# Substitutions in a nanobody against a DUF4286 family protein

The nanobody covers a mostly helical patch on its target, a DUF4286 family protein. One helix presents small and hydrophobic side chains, flanked by a histidine-bearing helix and by a loop that leads into a strand.

Target sequence: MIIYNETYVVEASAEAEWLQWMRQEHIPAAMATGYFNSHKILEVVDSPNEGVTYCIQYLTDDMTKYYLFRDRHVHHLHTRHHQQFENRYVLFNSIMKTLN

Starting nanobody: QVQLQESGGGLVQPGGSLRLSCAASGFTDGIAASSWVRQAPGEGREWVSFILTASGRTYYADSVKGRFTIARDNVKNTLYLLMDSLKSDDTAVYYCAKLYELTENESGFYWGQGTQVTVSS

Numbering is sequential along each chain and follows no antibody scheme. All structures and outcomes here are predictions from a structural model, plausible but never measured.

At the start, the binder's Phe50 and Leu52 in CDR2 lie along the target helix from Glu25 to Ala32. In CDR3, Leu99 meets target Pro28 and Met31, and Phe109 meets target Ala32 and Gly34. Each mutant is compared with the parent sequence, meaning the best design so far.

## F50W and S107H

Carrying F50W and S107H, the nanobody is predicted to bind worse than the parent sequence. Binder Phe50 rests on target Ala29 and Ala32, while Ser107 only grazes the target. The mutant cannot be placed reliably. Tryptophan may be too large here, but neither substitution can be blamed alone, and both are dropped.

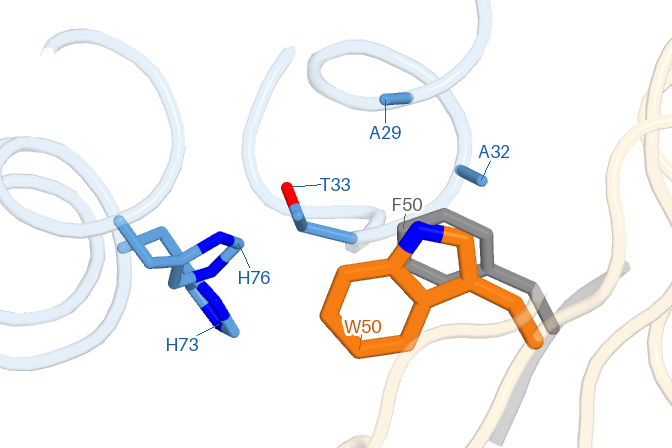
F50W near target Ala29, Ala32 and Thr33, with the old side chain gray, the new one orange and target residues blue. In every panel, a dashed line is a polar contact in that particular model; the text follows the consensus of the predictions, so the two can differ.

## A54S and F109Y

With A54S and F109Y, predicted affinity falls. Binder Ser54 loosens the contact that alanine makes with target Gln24. Binder Tyr109 trades packing against target Ala32 and Gly34 for hydrogen bonds to the target backbone at Met31 and Ala32. Either loss of packing could matter, and the parent sequence stays.

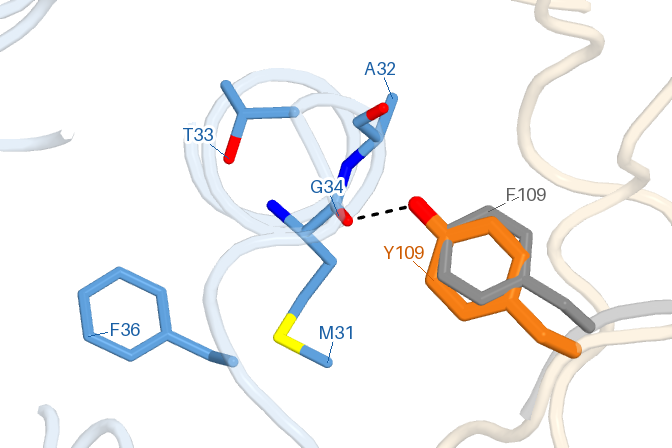
F109Y beside target Met31, Ala32 and Gly34.

## L52Y

The L52Y mutant is predicted to have much lower affinity and is discarded. Binder Leu52 fits against target Glu25, Pro28 and Ala29, whereas tyrosine leaves the binding mode uncertain. A long, rigid ring probably lacks room this close to the helix.

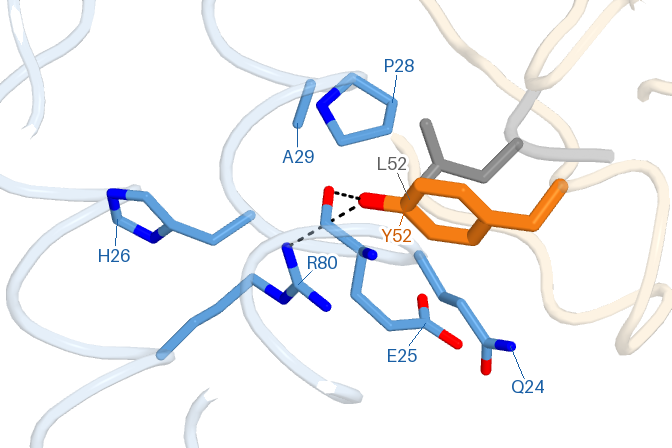
L52Y with target Glu25, Pro28 and Ala29.

## E104A

If E104A goes into CDR3, the target is expected to find the nanobody about as tight a partner as before. Binder Glu104 only brushes target His39 and Ile41, and alanine makes no lasting contact, so there seems little to lose in this background. Glutamate stays.

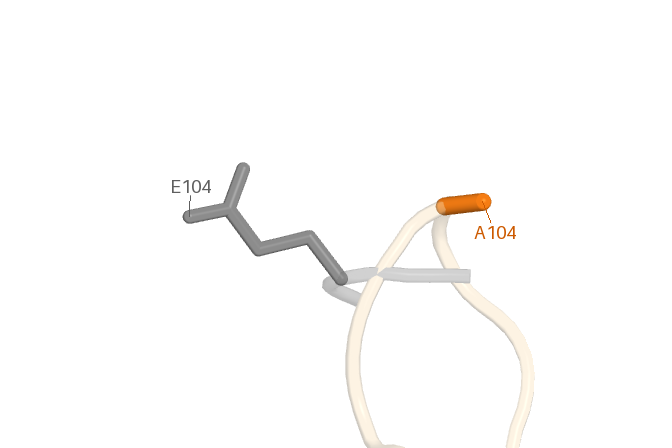
E104A, with the old binder laid onto the new pose and no target residue near enough to draw.

## F50Y

F50Y leaves predicted affinity about where it is. Both rings cover target Ala29 and Ala32, suggesting that the hydroxyl is tolerated but adds little. Nearby, binder Trp47 exchanges packing on target His73 for contacts with target Ala32 and Gly34. The parent sequence keeps phenylalanine.

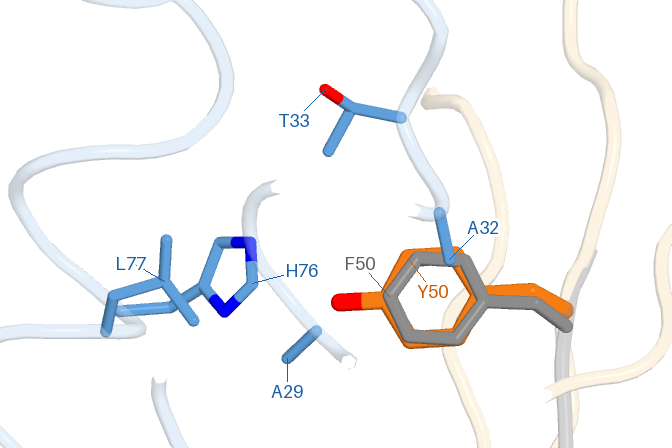
F50Y over target Ala29, Ala32 and Thr33.

## F109Y

Carrying F109Y alone, the nanobody is modelled as a weaker binder than the parent sequence. Tyrosine again hydrogen-bonds to the backbone of target Met31 and Ala32, and its packing moves from target Ala32 and Gly34 to Met31. The new bonds may not repay the cost of stripping water from the hydroxyl and shifting the ring. It is not kept.

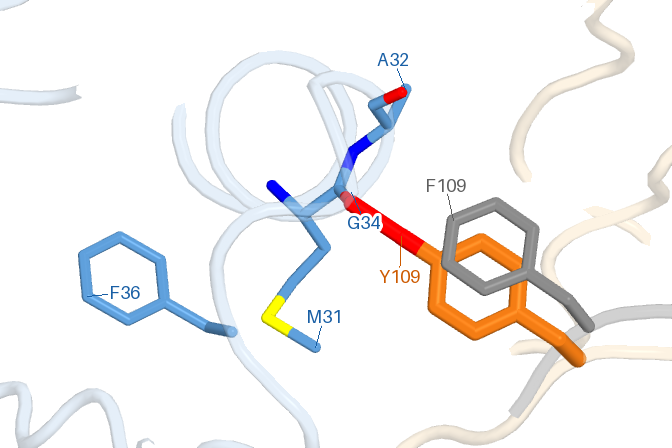
F109Y among target Met31, Ala32, Gly34 and Phe36.

## Y59R

With Y59R, computed affinity rises. Binder Tyr59 in CDR2 lies against target Ala29 and His76. Arginine keeps the His76 contact and adds a hydrogen bond to target His73, so a flexible chain with a polar tip seems to suit these histidines. Elsewhere, binder Ser35 and Ser107 gain hydrogen bonds to the target's Ala32 backbone and His39, respectively. Y59R enters the parent sequence.

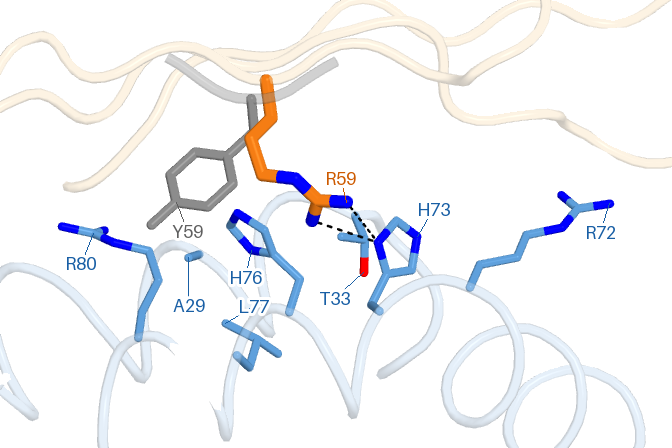
Y59R near target Ala29, His73 and His76.

## S107V

The S107V mutant is predicted to lose affinity. Binder Ser107 now hydrogen-bonds to target His39, and valine, having no hydroxyl, leans on target Met31 instead. Binder Asn105 also loses its contact with target Ile41. Hydrophobic packing seems a poor exchange for this hold on the strand, and serine stays.

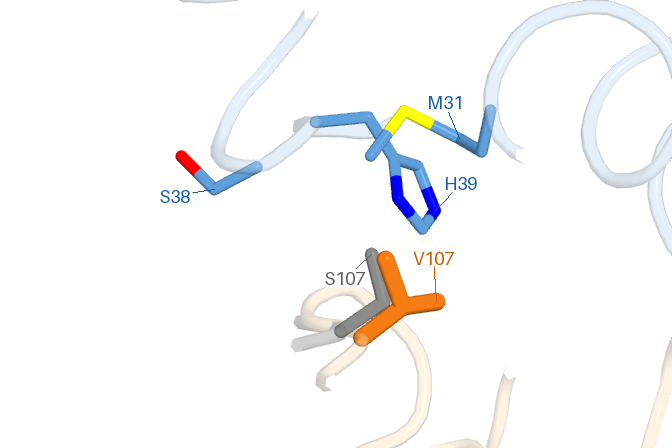
S107V beside target Met31, Ser38 and His39.

## E106R and S107I

If E106R and S107I are introduced together, the nanobody is expected to be a far looser partner. Binder residue 106 hardly reaches the target in either form. Binder Ile107 touches target Pro28, Met31 and His39, bonding to the histidine through backbone only. Meanwhile, binder Leu99 loses target Pro28 and binder Phe109 loses target Gly34. Isoleucine may displace its neighbors, though the charge reversal could also contribute. Neither is kept.

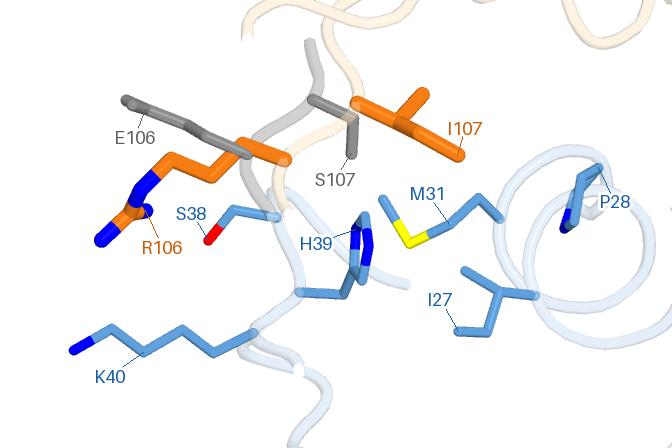
S107I and E106R with target Pro28, Met31, Ser38 and His39.

## A32V and F109L

Together, A32V and F109L improve predicted affinity. In CDR1, binder Val32 touches target Pro28 more lightly than alanine does. Binder Leu109 retains the contact with target Gly34 and adds a backbone-to-backbone hydrogen bond with target Asn37, while binder Glu104 gains a backbone hydrogen bond to target Arg23. The smaller leucine may let CDR3 settle against the strand, but neither substitution is tested alone. Both carry forward.

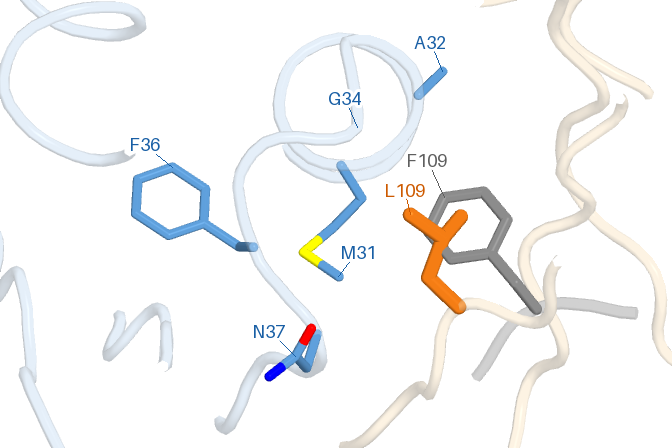
F109L near target Gly34, Phe36 and Asn37.

## L99I

Carrying L99I, the nanobody is predicted to bind better than the parent sequence. Binder Leu99 contacts target Pro28 and Met31, whereas isoleucine contacts target Met31 and Ala32. The binder's Val32 and Ala33 now close onto target Pro28. Moving the side-chain branch nearer the backbone apparently lets CDR1 and CDR3 share the helix more snugly. L99I joins the parent sequence.

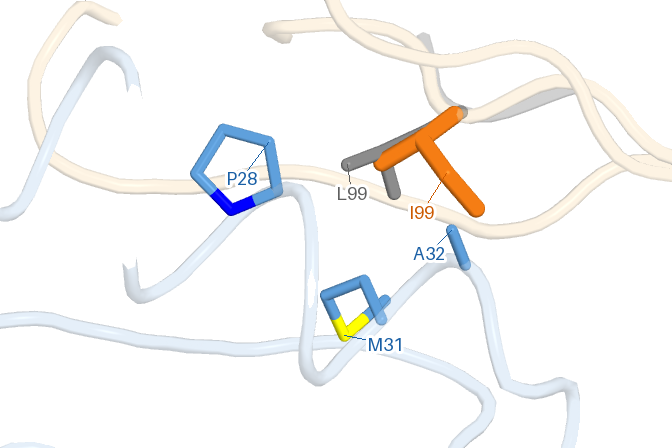
L99I against target Pro28, Met31 and Ala32.

## S35M and R57S

With S35M and R57S, predicted affinity falls sharply, and no dependable pose emerges. In the parent sequence, binder Ser35 sits against target Ala32 and bonds to its backbone. Binder Arg57 forms a salt bridge with target Glu25, despite lying near the like-charged target Arg80. Methionine may crowd the helix, and serine cannot make the salt bridge. Their effects cannot be separated, and both are dropped.

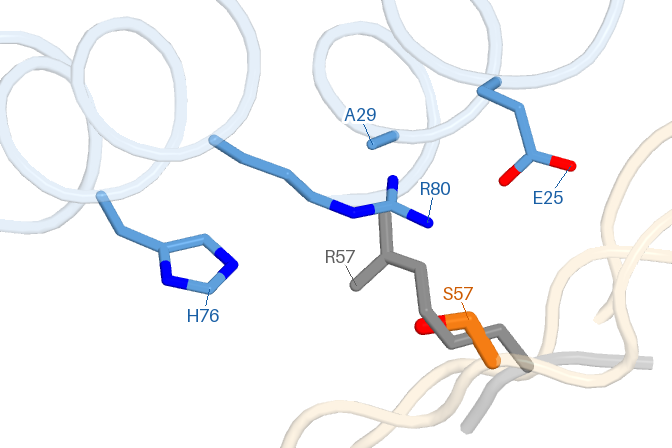
R57S with target Glu25, Ala29, His76 and Arg80.

## R59W

The R59W mutant is computed to bind far more weakly and is set aside. Tryptophan spreads over target His76, Leu77 and Arg80 but lacks arginine's hydrogen bond to target His73. Given that tyrosine also trails arginine, that polar contact seems worth more than aromatic surface.

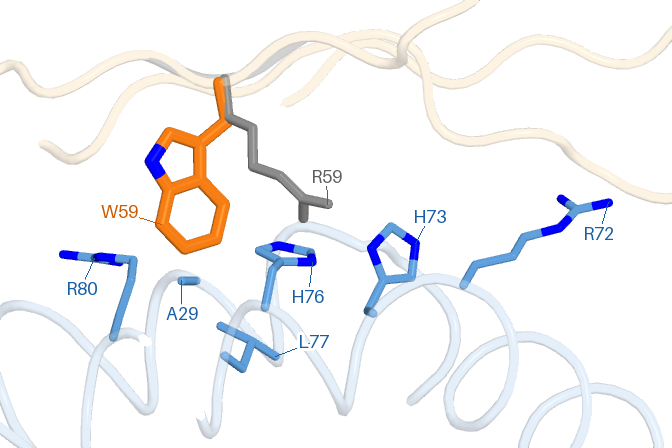
R59W beside target His73, His76, Leu77 and Arg80.

## L52I

If L52I is built in, the nanobody is expected to remain much the same partner. Isoleucine touches target Glu25, Pro28 and Ala29 just as leucine does, so the site appears to accept either branching pattern at this size. Leucine stays.

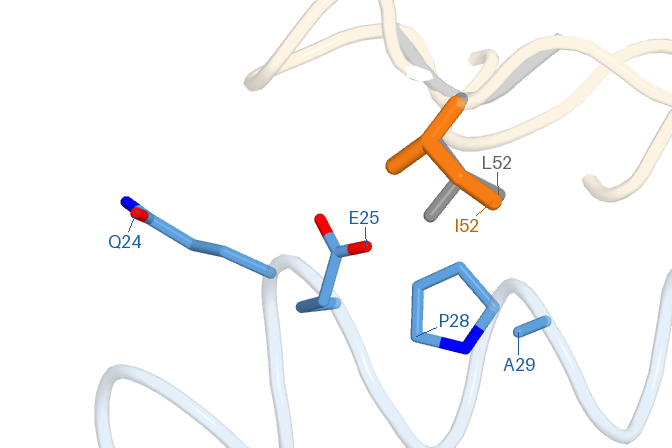
L52I against target Glu25, Pro28 and Ala29.

## E104A and L109Y

Combining E104A and L109Y greatly weakens predicted affinity. Binder Glu104 by now has packing and a salt bridge with target Arg23, and alanine retains only the backbone hydrogen bond. Binder Tyr109 bonds to the backbone of target Met31 and Phe36, but the backbone pairings of binder residues 109 and 107 with target Asn37 and His39 disappear. Because Glu104 has gained contacts, its earlier neutral result does not pin this loss on tyrosine. Neither substitution is kept.

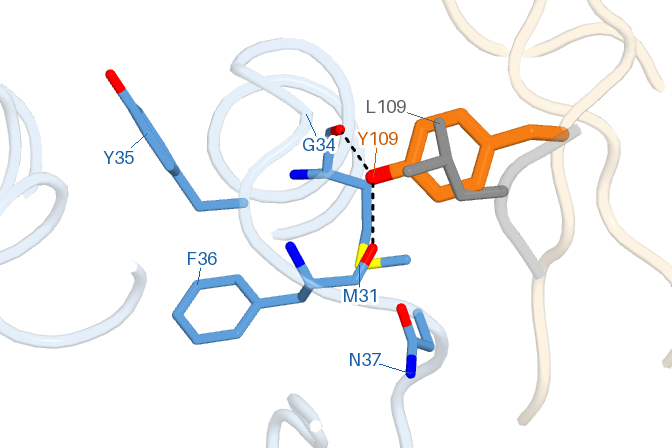
L109Y among target Met31, Gly34, Phe36 and Asn37.

## L109H

Carrying L109H, the nanobody is predicted to bind worse than the parent sequence. Histidine turns to target Met31 and bonds to its backbone, giving up leucine's contacts with target Gly34 and Asn37. Binder Trp111 also loses target Gly34. As with tyrosine, a polar ring seems to favor a less useful arrangement, and leucine stays.

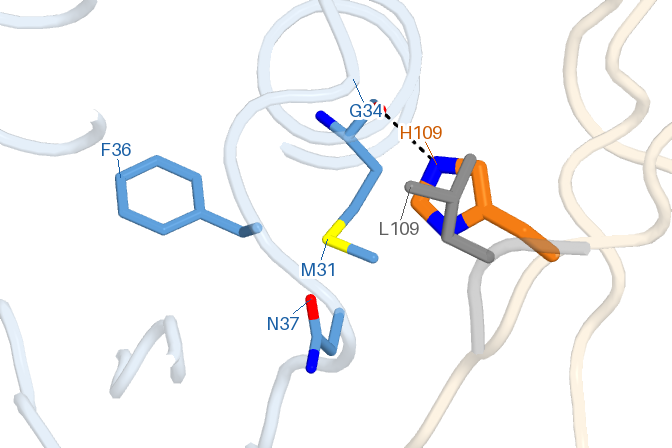
L109H near target Met31, Gly34 and Asn37.

## L52W

With L52W, modelled affinity drops steeply, and the parent sequence stands. Leucine's fit against target Glu25, Pro28 and Ala29 gives way to a complex too uncertain to interpret. The tyrosine and isoleucine results at this position suggest a size limit.

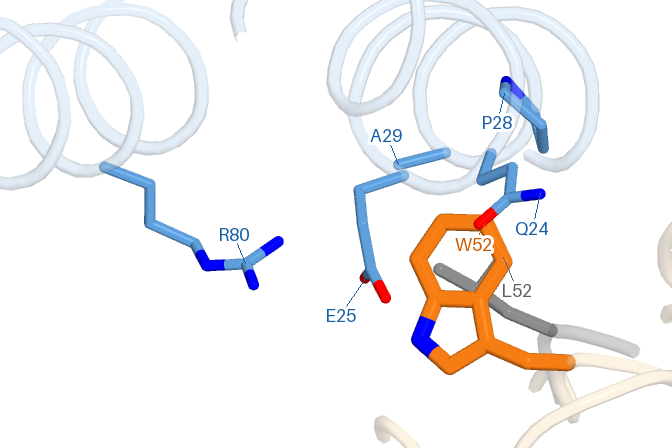
L52W with target Glu25, Pro28 and Ala29.

## F50V

The F50V mutant is predicted to have lower affinity and is not kept. Binder Phe50 spans target Ala29 and Ala32, but valine reaches only the latter. These small alanines probably leave a shallow space that a phenyl ring fills better.

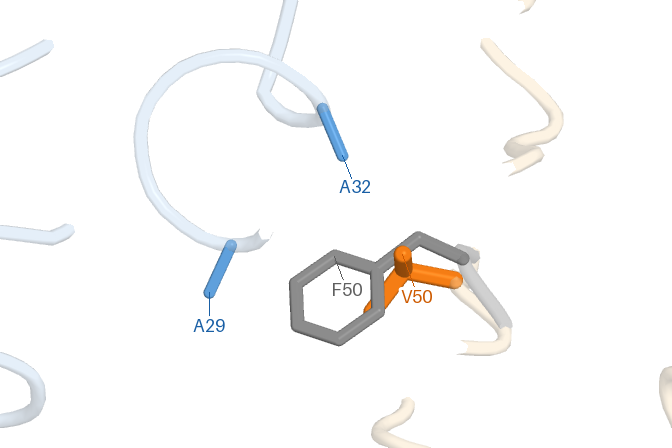
F50V over target Ala29 and Ala32.

## The design with A32V, Y59R, L99I and F109L

The best design overall carries these four substitutions. It is predicted to bind far better than the starting nanobody, and its interface is modelled with confidence.

Final sequence: QVQLQESGGGLVQPGGSLRLSCAASGFTDGIVASSWVRQAPGEGREWVSFILTASGRTRYADSVKGRFTIARDNVKNTLYLLMDSLKSDDTAVYYCAKIYELTENESGLYWGQGTQVTVSS

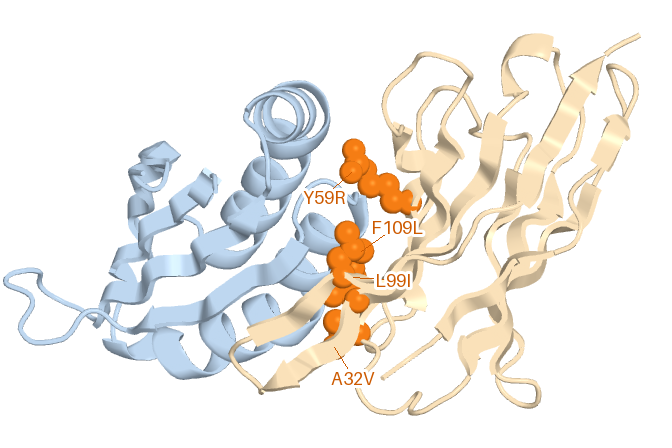
The final complex, with the target pale blue, the binder pale orange and side chains that differ from the start as orange spheres.

## What this target wants from a binder

Over target Pro28, Ala29, Met31 and Ala32, the predictions favor closely sized hydrophobic residues on the binder: phenylalanine or tyrosine at 50, leucine or isoleucine at 52, and isoleucine at 99. They disfavor large aromatics at 52 and shortening 50 to valine.

Along the target's loop and strand, they favor a CDR3 that pairs backbone to backbone with target Asn37, His39 and Ile41. Leucine at binder position 109, introduced alongside Val32, suits this arrangement, as does serine at 107. Polar rings at 109 and branched hydrophobic residues at 107 fare poorly, even when they make new contacts.

Around the rim, the predictions favor arginine over aromatics at binder position 59, where it reaches target His73. Binder Arg57, Glu104 and Glu106 form salt bridges with target Glu25, Arg23 and Lys40, respectively, and the small binder Ser35 bonds to the helix backbone. These look worth preserving, although no mutant isolates their contributions to the final interface.